Editing an antibody Fv against HypC

The target is the bacterial [NiFe] hydrogenase metallocenter assembly protein HypC: MCLAIPGELVELVEKHGLRFGKVRFAGVSREVCMEYQPQAQIGDFVLVHVGFAISTIDREEAAKAWEVLEALGQTEELRDGLEER

The starting Fv, numbered sequentially along each chain: VH: DVQLQESGPSLVKPSQTLSLTCSVTGDSITFGYWSWIRKFPGNRLEYMGYVLFLGLTDYNPSLKSRISITRDTSKNQYYLDLNSVTTEDTATYYCANLAEFYWGQGTLVTVSA VL: DIVLTQSPATLSVTPGNSVSLSCRASQSVRKLLHWYQQKSHESPRLLIKYASTLESGIPSRFRGRGRGTRFRLSINSVETEDFGMYFCQQMDPDSVTFGGGTKLEIK

Here is the predicted structure of the unmutated complex.
């Protein structure tokens, strides 16, 4: 099972002859290769793995996926995230 | 500018644990795929694994029983522990984020009796 | 799994001449193929990303071409600082793979 992170697609750009998107994850944005999700549009949610969008999902599905990730890493990451500030 | 810097011992005895630190400046390690890669004496490069958001990890199957990659976001550092090393683990070890094309300088670790 | 095969293993050249290095993938990697230079005792230096995009700060004598399974790195008018190892590397959602490298050396 792949470790995929849900995020909102907020920008699309073509660069290097490829489709890229800016994907927002809980307030942090990263550039993501969109070549495997040619149908994804700004406002859609995507699952991201190793810098690639591998699935397009709706907001409700994204919220559920996020809850699962938080449960898997909840104790340690919450502590670390608070200490980063 | 983002910089990655490996640190740790340069000599480890067989059967011991190889432990390395990657210190990151210029970007937060909270998000992204923070990996370890090694180069063997014959110039073969091997992806070892990564740690990402929430402390989740993925490991090269050939190393899965021996490898642990962890992080400390308050120090903006991530770590490699490779257990039960042999002379075949002698390599230059790099920390890297391949999605962003960040690489550390590399550190040579020799495993020798 | 994707295998990257680089050729030749060693390439001897007189400075001022031009060279071309090959990287072949066992299956299509689209344009998701990157080129690195590595000199002795240094980390890999990104030269070309996504098959053909020159990384900022890299001299324009370097050029990448290809898509799918066949890729080439060209160096026009090789300079003495260009000698060293060259690696191709791919990353897709399922794998990260490095080529075996080409050593560029003075003739």
């Amino acid at each position: 099972m792949c470790l995929a992170i849900p995020g909102e697609l907020v920008e699309l750009v073509e660069k290097h002859g490829l489709r890229f998107g800016k994907v927002r994850f809980a307030g942090v944005s990263r550039e993501v290769c969109m070549e495997y999700q040619p149908q994804a549009q700004i406002g859609d949610f995507v699952l991201v793995h190793v810098g690639f969008a591998i699935s397009t999902i709706d907001r409700e599905e994204a919220a559920k996926a996020w809850e699962v990730l938080e449960a898997l890493g909840q104790t340690e990451e919450l502590r670390d995230g608070l200490e980063e500030r | 500018d983002v910089q990655l810097q490996e640190s740790g011992p340069s000599l480890v005895k067989p059967s011991q644990t190889l432990s390395l630190t990657c210190s990151v400046t210029g970007d937060s390690i909270t998000f992204g795929y923070w990996s370890w890669i090694r180069k063997f004496p014959g110039n073969r490069l091997e992806y070892m694994g990564y740690v990402l958001f929430l402390g989740l990890t993925d490991y090269n199957p050939s190393l899965k029983s021996r490898i642990s990659i962890t992080r400390d976001t308050s120090k903006n550092q991530y770590y490699l522990d490779l257990n039960s090393v042999t002379t075949e683990d002698t390599a230059t070890y790099y920390c890297a984020n391949l999605a962003e094309f960040y690489w550390g300088q590399g550190t040579l670790v020799t495993v020798s009796a | 799994d994707i295998v990257l095969t680089q050729s030749p293993a060693t390439l001897s050249v007189t400075p001022g001449n031009s060279v071309s290095l090959s990287c072949r993938a066992s299956q299509s990697v689209r344009k998701l193929l990157h080129w690195y230079q590595q000199k002795s005792h240094e980390s890999p230096r990104l030269l070309i990303k996504y098959a053909s995009t020159l990384e900022s700060g890299i001299p324009s004598r370097f050029r990448g071409r290809g898509r799918g399974t066949r890729f080439r790195l060209s160096i026009n008018s090789v300079e003495t600082e260009d000698f060293g190892m060259y690696f191709c590397q791919q990353m897709d959602p399922d794998s990260v793979t490095f080529g075996g490298g080409t050593k560029l050396e003075i003739k």

All structures and binding outcomes here are computed predictions, not laboratory measurements.

The first design, light-chain Asp92Glu, underperforms the starting Fv in silico. This CDR-L3 aspartate only grazes the target's Tyr36, Val50 and Phe52. Glutamate keeps the charge and adds length, perhaps awkwardly for such nonpolar neighbors, but the variant's pose is too uncertain to tell.

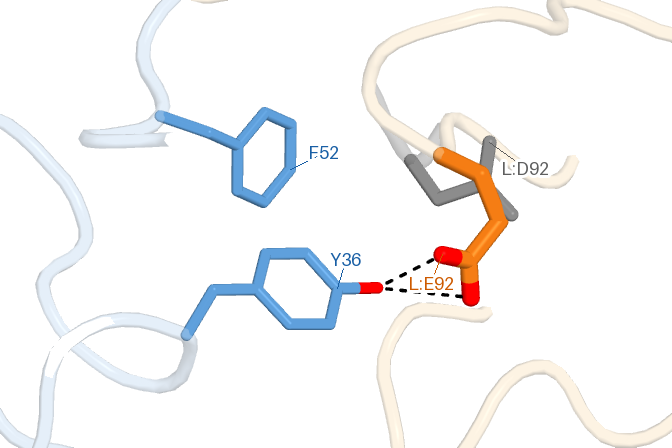
Light-chain Asp92Glu near the target's Tyr36 and Phe52, with the old side chain gray, the new one orange and target residues blue. Throughout, dashed lines are the polar contacts of just the one model drawn; the text goes by what most predictions agree on, which may be fewer bonds.

Heavy-chain Leu56Ile is expected to reduce affinity. The CDR-H2 leucine lightly touches the target's Leu3, Leu69 and Leu72. Isoleucine is similarly hydrophobic but branches closer to the backbone. With no reliable model of the new complex, the loss is unexplained.

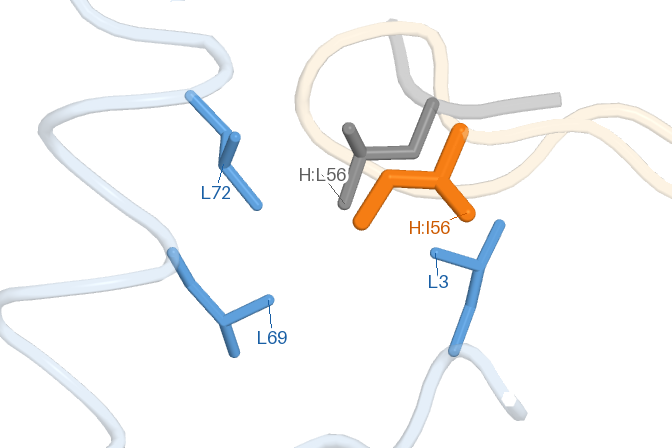
Heavy-chain Leu56Ile, overlaid on the earlier pose, with the target's Leu3, Leu69 and Leu72.

Heavy-chain Asp27Thr + Ser28Asp + Thr30Val with light-chain Tyr50Lys also underperforms in silico. The edits remove a salt bridge from heavy-chain Asp27 to the target's Arg30, along with the CDR-L2 tyrosine ring that rests on the target's His16, Leu18 and Phe20. Heavy-chain Ser28 and Thr30 make only marginal contact beforehand. Either removal could matter, but the edits come together and the new pose is uncertain.

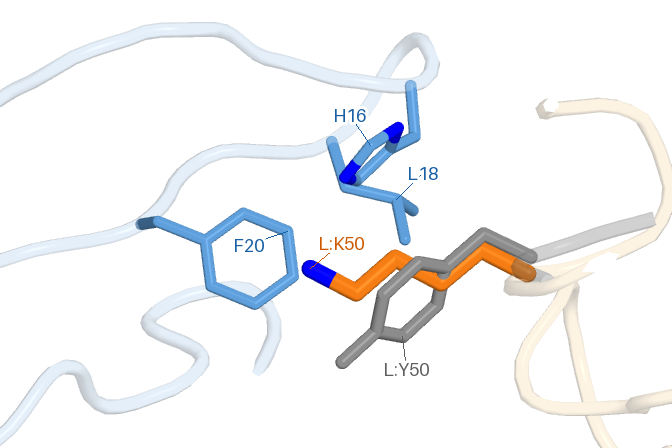
Light-chain Tyr50Lys, overlaid on the earlier pose, with the target's His16, Leu18 and Phe20.

Light-chain Arg30Ile is expected to enhance affinity and becomes the running best. The CDR-L1 arginine merely brushes the target's Glu35 and Tyr36, forming no salt bridge, whereas isoleucine packs against Glu35. A compact side chain may settle here more readily than a long one whose charge goes unused. Elsewhere, heavy-chain Phe31 trades the target's Val28 for Ile5.

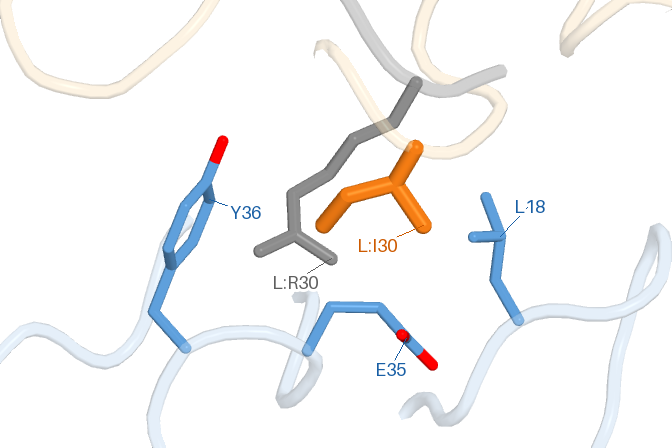
Light-chain Arg30Ile with the target's Leu18, Glu35 and Tyr36.

With light-chain Tyr50His, the design underperforms the running best by a wide margin in silico. Histidine is smaller and more polar than tyrosine, and probably covers the target's His16, Leu18 and Phe20 less well. The new pose is unreliable, but this lone edit shows that the predictions depend heavily on the tyrosine.

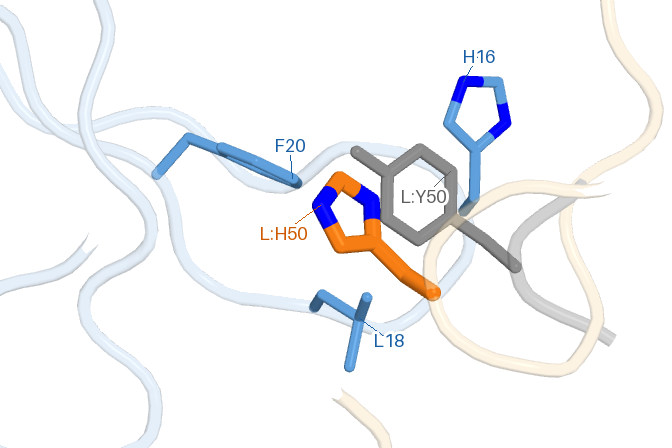
Light-chain Tyr50His with the target's His16, Leu18 and Phe20.

Heavy-chain Ser28Thr + Phe31Ile + Leu52Met + Glu100Leu is expected to lower affinity. In CDR-H1, Phe31 lies against the target's Ile5 and Leu82, while isoleucine just grazes the target's Arg30. The methionine gains packing on the target's Leu3 and Ile5, and neither the threonine nor the new leucine makes lasting contact. Losing the aromatic ring is a plausible cause, though it is not isolated.

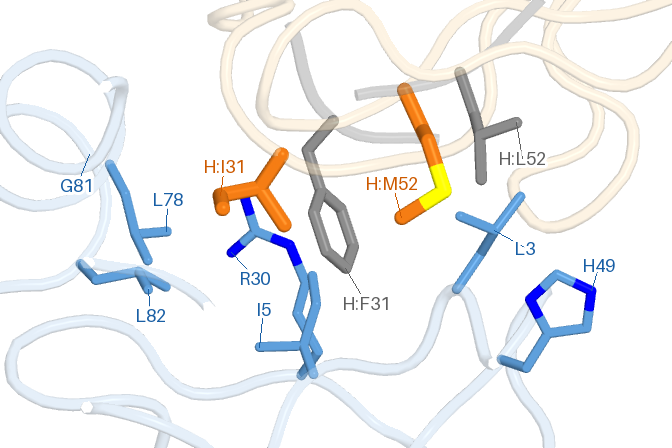
Heavy-chain Phe31Ile + Leu52Met with target residues including Leu3, Ile5, Arg30 and Leu82.

Heavy-chain Leu56Ser + light-chain Asp92Thr outperforms the running best in silico, and both edits are carried forward. Serine meets the target's Leu3 as leucine did, and threonine stays at the fringe of the target's Tyr36 and Phe52. Heavy-chain Phe31 adds contact with the target's Leu78. Removing a charge beside aromatic rings may help, but the nearly unchanged local contacts do not show which edit matters.

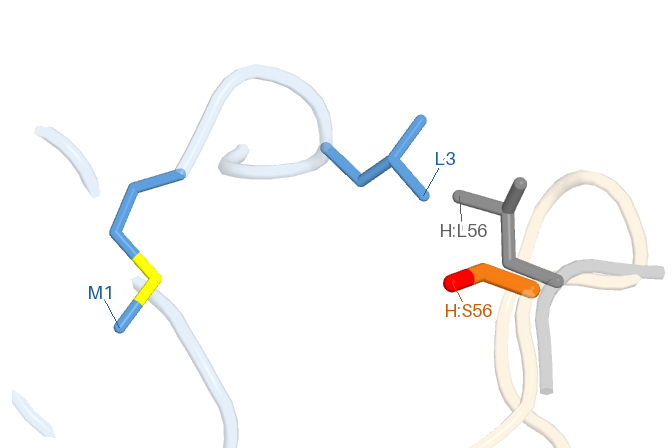
Heavy-chain Leu56Ser with the target's Met1 and Leu3.

For heavy-chain Tyr50Gln + Phe53Leu + Ser56Thr with light-chain Leu32Ser, the expectation is reduced affinity. Glutamine loosens the tyrosine's contact with the target's Val50, and both the new leucine and the threonine lose the target's Leu3. In CDR-L1, serine gives up leucine's packing on the target's Tyr36 and Phe52, only skimming the latter. Despite some new contacts elsewhere, thinner coverage of these hydrophobic patches probably explains the decline.

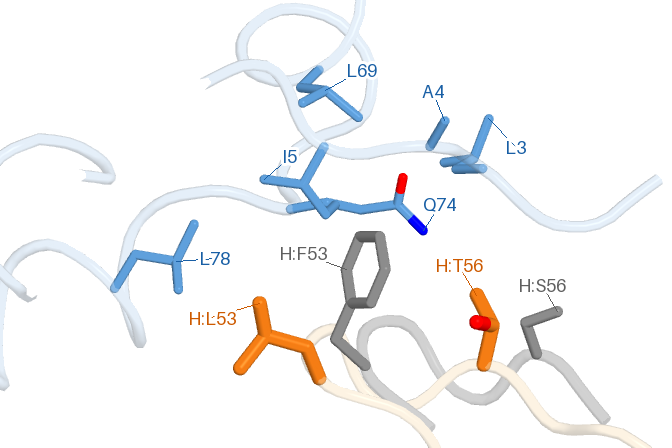
Heavy-chain Phe53Leu + Ser56Thr with target residues including Leu3, Ile5, Gln74 and Leu78.

Light-chain Met91Leu leaves predicted affinity about level, and is not kept. The CDR-L3 methionine sits loosely by the target's Val50 and Phe52, while leucine packs on Val50. Light-chain Ile30 meanwhile loses the target's Glu35, which may offset the gain.

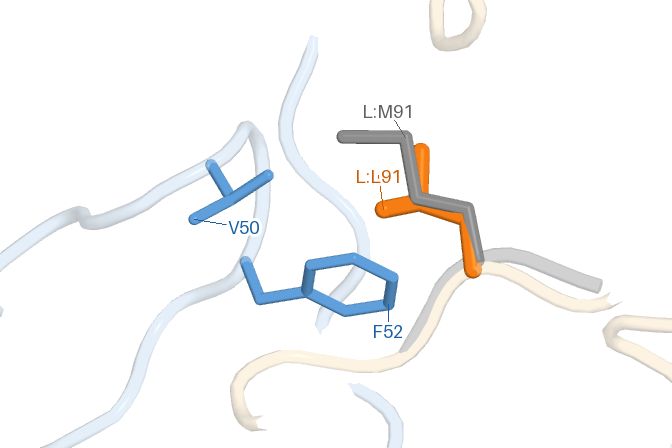
Light-chain Met91Leu with the target's Val50 and Phe52.

Heavy-chain Tyr50Arg + Ser56Arg roughly matches the running best in silico without replacing it. Arg50 keeps the tyrosine's contact with the target's Val50, a reminder that arginine has a nonpolar stem. Arg56 still touches the target's Leu3 and adds hydrogen bonds to its backbone and to the target's Gln74. However, heavy-chain Phe31 slips off the target's Ile5 and heavy-chain Phe53 leaves Leu3, so lost packing may cancel the new bonds.

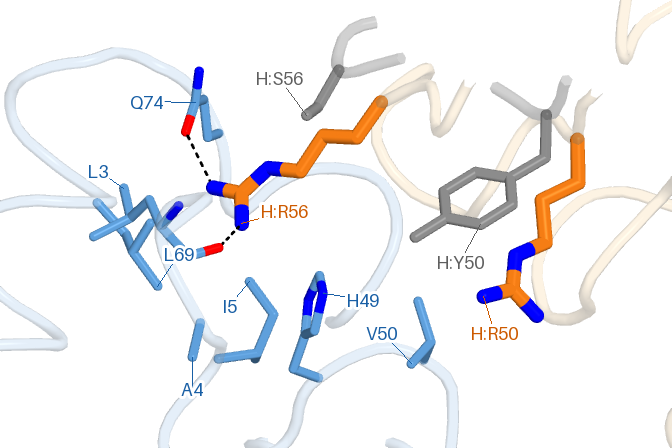
Heavy-chain Tyr50Arg + Ser56Arg with target residues including Leu3, Val50 and Gln74.

Heavy-chain Phe31Tyr + light-chain Pro93Thr is expected to reduce affinity sharply. Tyrosine keeps the target's Leu82 but exchanges Ile5 and Leu78 for the target's Arg30, perhaps because its hydroxyl suits that hydrophobic patch poorly. In CDR-L3, threonine retains the target's Tyr36 and Phe52 but loses Ile54, and lacks the ring with which proline stiffens a loop. Light-chain Lys31 also loses its hydrogen bond to the backbone of the target's His16. Either edit, or both, could be responsible.

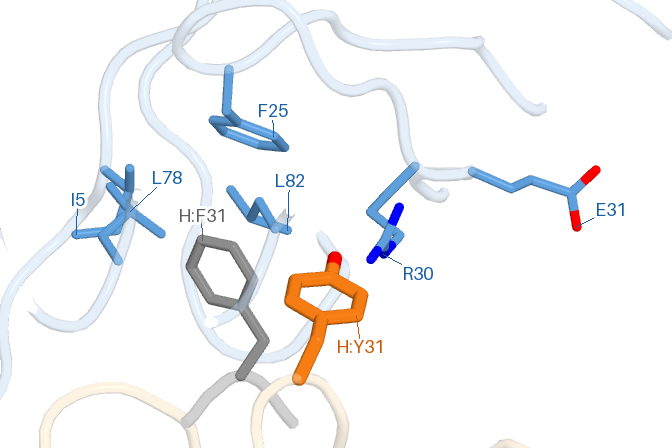
Heavy-chain Phe31Tyr with target residues including Ile5, Arg30, Leu78 and Leu82.

Heavy-chain Thr30Ser + Phe31Trp with light-chain Ile30Lys + Leu32Met performs about as well as the running best in silico, and is set aside. Tryptophan keeps the target's Ile5, Leu78 and Leu82 and extends to its Phe25 and Arg30. Serine, though, weakens contact with the target's Glu77 and Gly81. Lysine drops the target's Leu18, while methionine picks up Leu18, Cys33 and Glu35 on the target but leaves Tyr36. Gains and losses appear to balance.

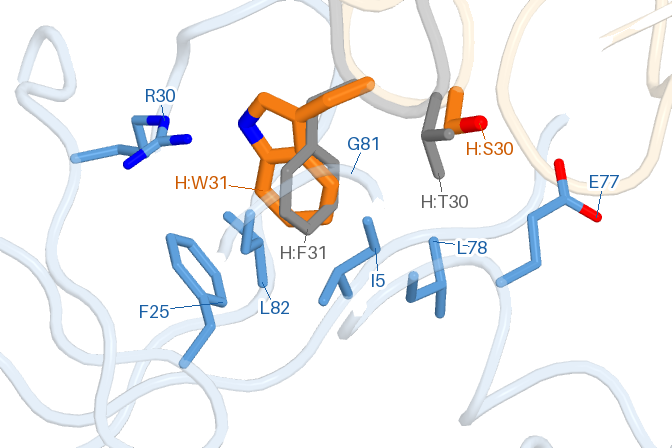
Heavy-chain Thr30Ser + Phe31Trp with target residues including Ile5, Phe25, Glu77 and Leu82.

Heavy-chain Phe31Trp + Leu52Gly + Ala99Gln with light-chain Met91Leu outperforms the running best in silico and takes its place. Tryptophan again adds the target's Phe25 to Ile5, Leu78 and Leu82, and light-chain Leu91 packs on the target's Phe52. Glycine gives up only faint contacts with the target's Leu3 and His49, and the CDR-H3 glutamine brushes the target's Val50. The broader ring is an appealing explanation, but tryptophan has already appeared in a neutral design and Met91Leu alone changes little, so the credit belongs to the combination.

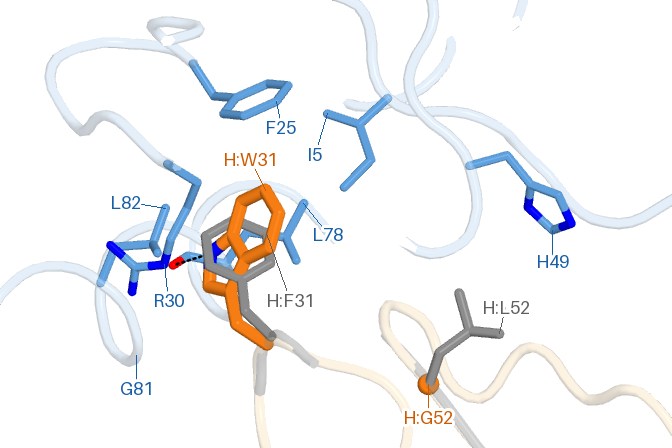
Heavy-chain Phe31Trp + Leu52Gly with target residues including Ile5, Phe25, Leu78 and Leu82.

Light-chain Thr53Met is expected to weaken affinity. The CDR-L2 threonine both packs on the target's His16 and hydrogen-bonds to it. Methionine touches His16 and the target's Lys15 but has no hydroxyl to make that bond, and light-chain Tyr50 loses His16 as well. The small polar side chain seems to help hold this patch together.

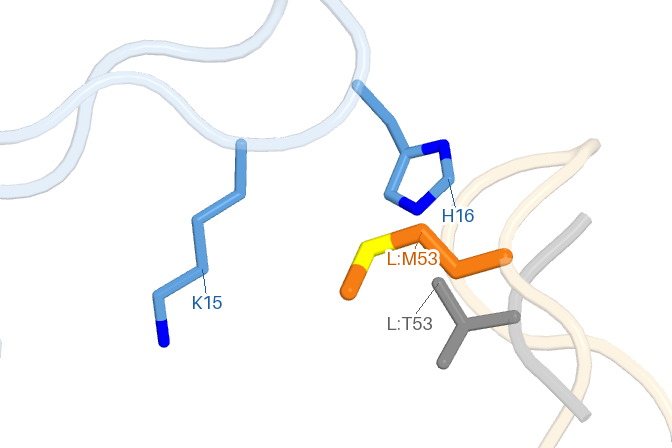
Light-chain Thr53Met with the target's Lys15 and His16.

In silico, light-chain Tyr50Asn + Leu91Val underperforms severely. Asparagine keeps the target's Leu18 but loses His16 and Phe20, and the shorter valine hardly reaches the target's Phe52. The hydrogen bond from light-chain Thr53 to His16 also disappears. The result fits the earlier sensitivity of light-chain Tyr50, although valine may contribute.

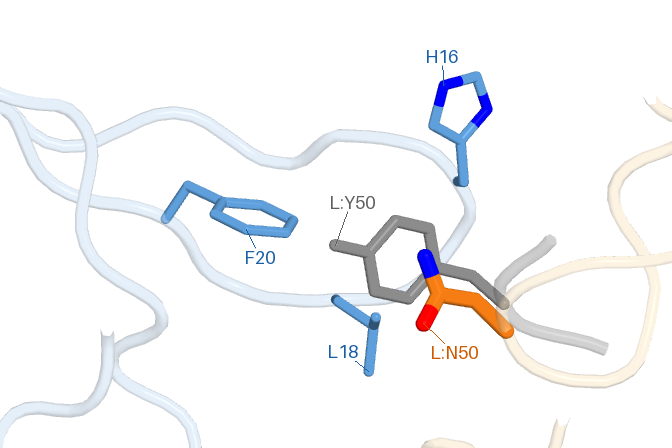
Light-chain Tyr50Asn with the target's His16, Leu18 and Phe20.

Light-chain Lys31Glu + Pro93Arg is expected to reduce affinity. Glutamate still lies against the target's Leu18 but cannot donate lysine's hydrogen bond to the His16 backbone. Arginine preserves proline's contacts with the target's Tyr36, Phe52 and Ile54 and adds a backbone hydrogen bond to Tyr36. The lost lysine bond or a more flexible loop may outweigh that addition.

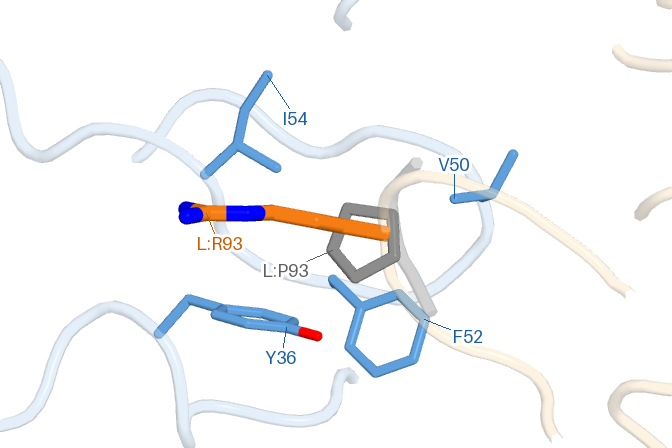
Light-chain Pro93Arg with the target's Tyr36, Val50, Phe52 and Ile54.

The best design overall carries heavy-chain Phe31Trp + Leu52Gly + Leu56Ser + Ala99Gln and light-chain Arg30Ile + Met91Leu + Asp92Thr. It far outperforms the starting Fv in silico, and its interface is modelled with confidence.

Its sequence is: VH: DVQLQESGPSLVKPSQTLSLTCSVTGDSITWGYWSWIRKFPGNRLEYMGYVGFLGSTDYNPSLKSRISITRDTSKNQYYLDLNSVTTEDTATYYCANLQEFYWGQGTLVTVSA VL: DIVLTQSPATLSVTPGNSVSLSCRASQSVIKLLHWYQQKSHESPRLLIKYASTLESGIPSRFRGRGRGTRFRLSINSVETEDFGMYFCQQLTPDSVTFGGGTKLEIK

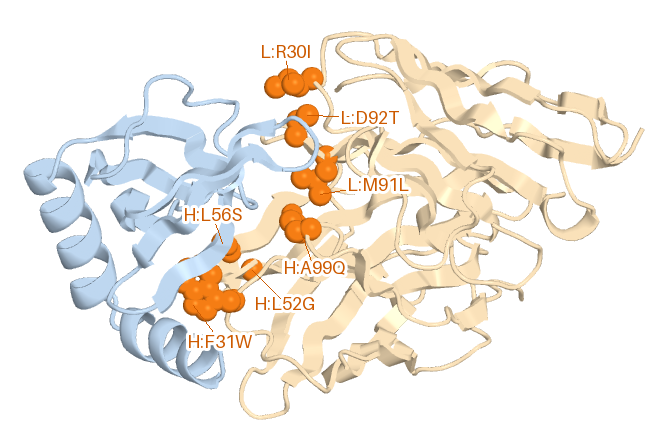
The whole final complex, with the target pale blue, the binder pale orange and side chains that differ from the start as orange spheres.

Against HypC, the predictions favor broad hydrophobic coverage secured by polar contacts. The best design places heavy-chain Trp31 and Phe53 over the patch formed by the target's Leu3, Ile5, Phe25, Leu78 and Leu82. Tryptophan or phenylalanine suits heavy-chain position 31, while designs containing isoleucine or tyrosine there fare worse. Heavy-chain Tyr33 and Tyr50 meet the target's Val50, with Tyr33 bonding to its backbone. Heavy-chain Asp27 and Arg71 form salt bridges with the target's Arg85 and Glu77 respectively, though neither is tested alone.

The clearest preference is for light-chain Tyr50 against the target's His16, Leu18 and Phe20, supported by light-chain Lys31 and Thr53 as hydrogen-bond partners for His16. Around the target's Tyr36, Phe52 and Ile54, the predictions favor nonpolar light-chain residues, namely Ile30, Leu32, Leu91 and Pro93, with an uncharged threonine at position 92. They argue against replacing light-chain Tyr50, shrinking the side chains that cover the target's Phe52, or giving up the hydrogen bonds to its His16.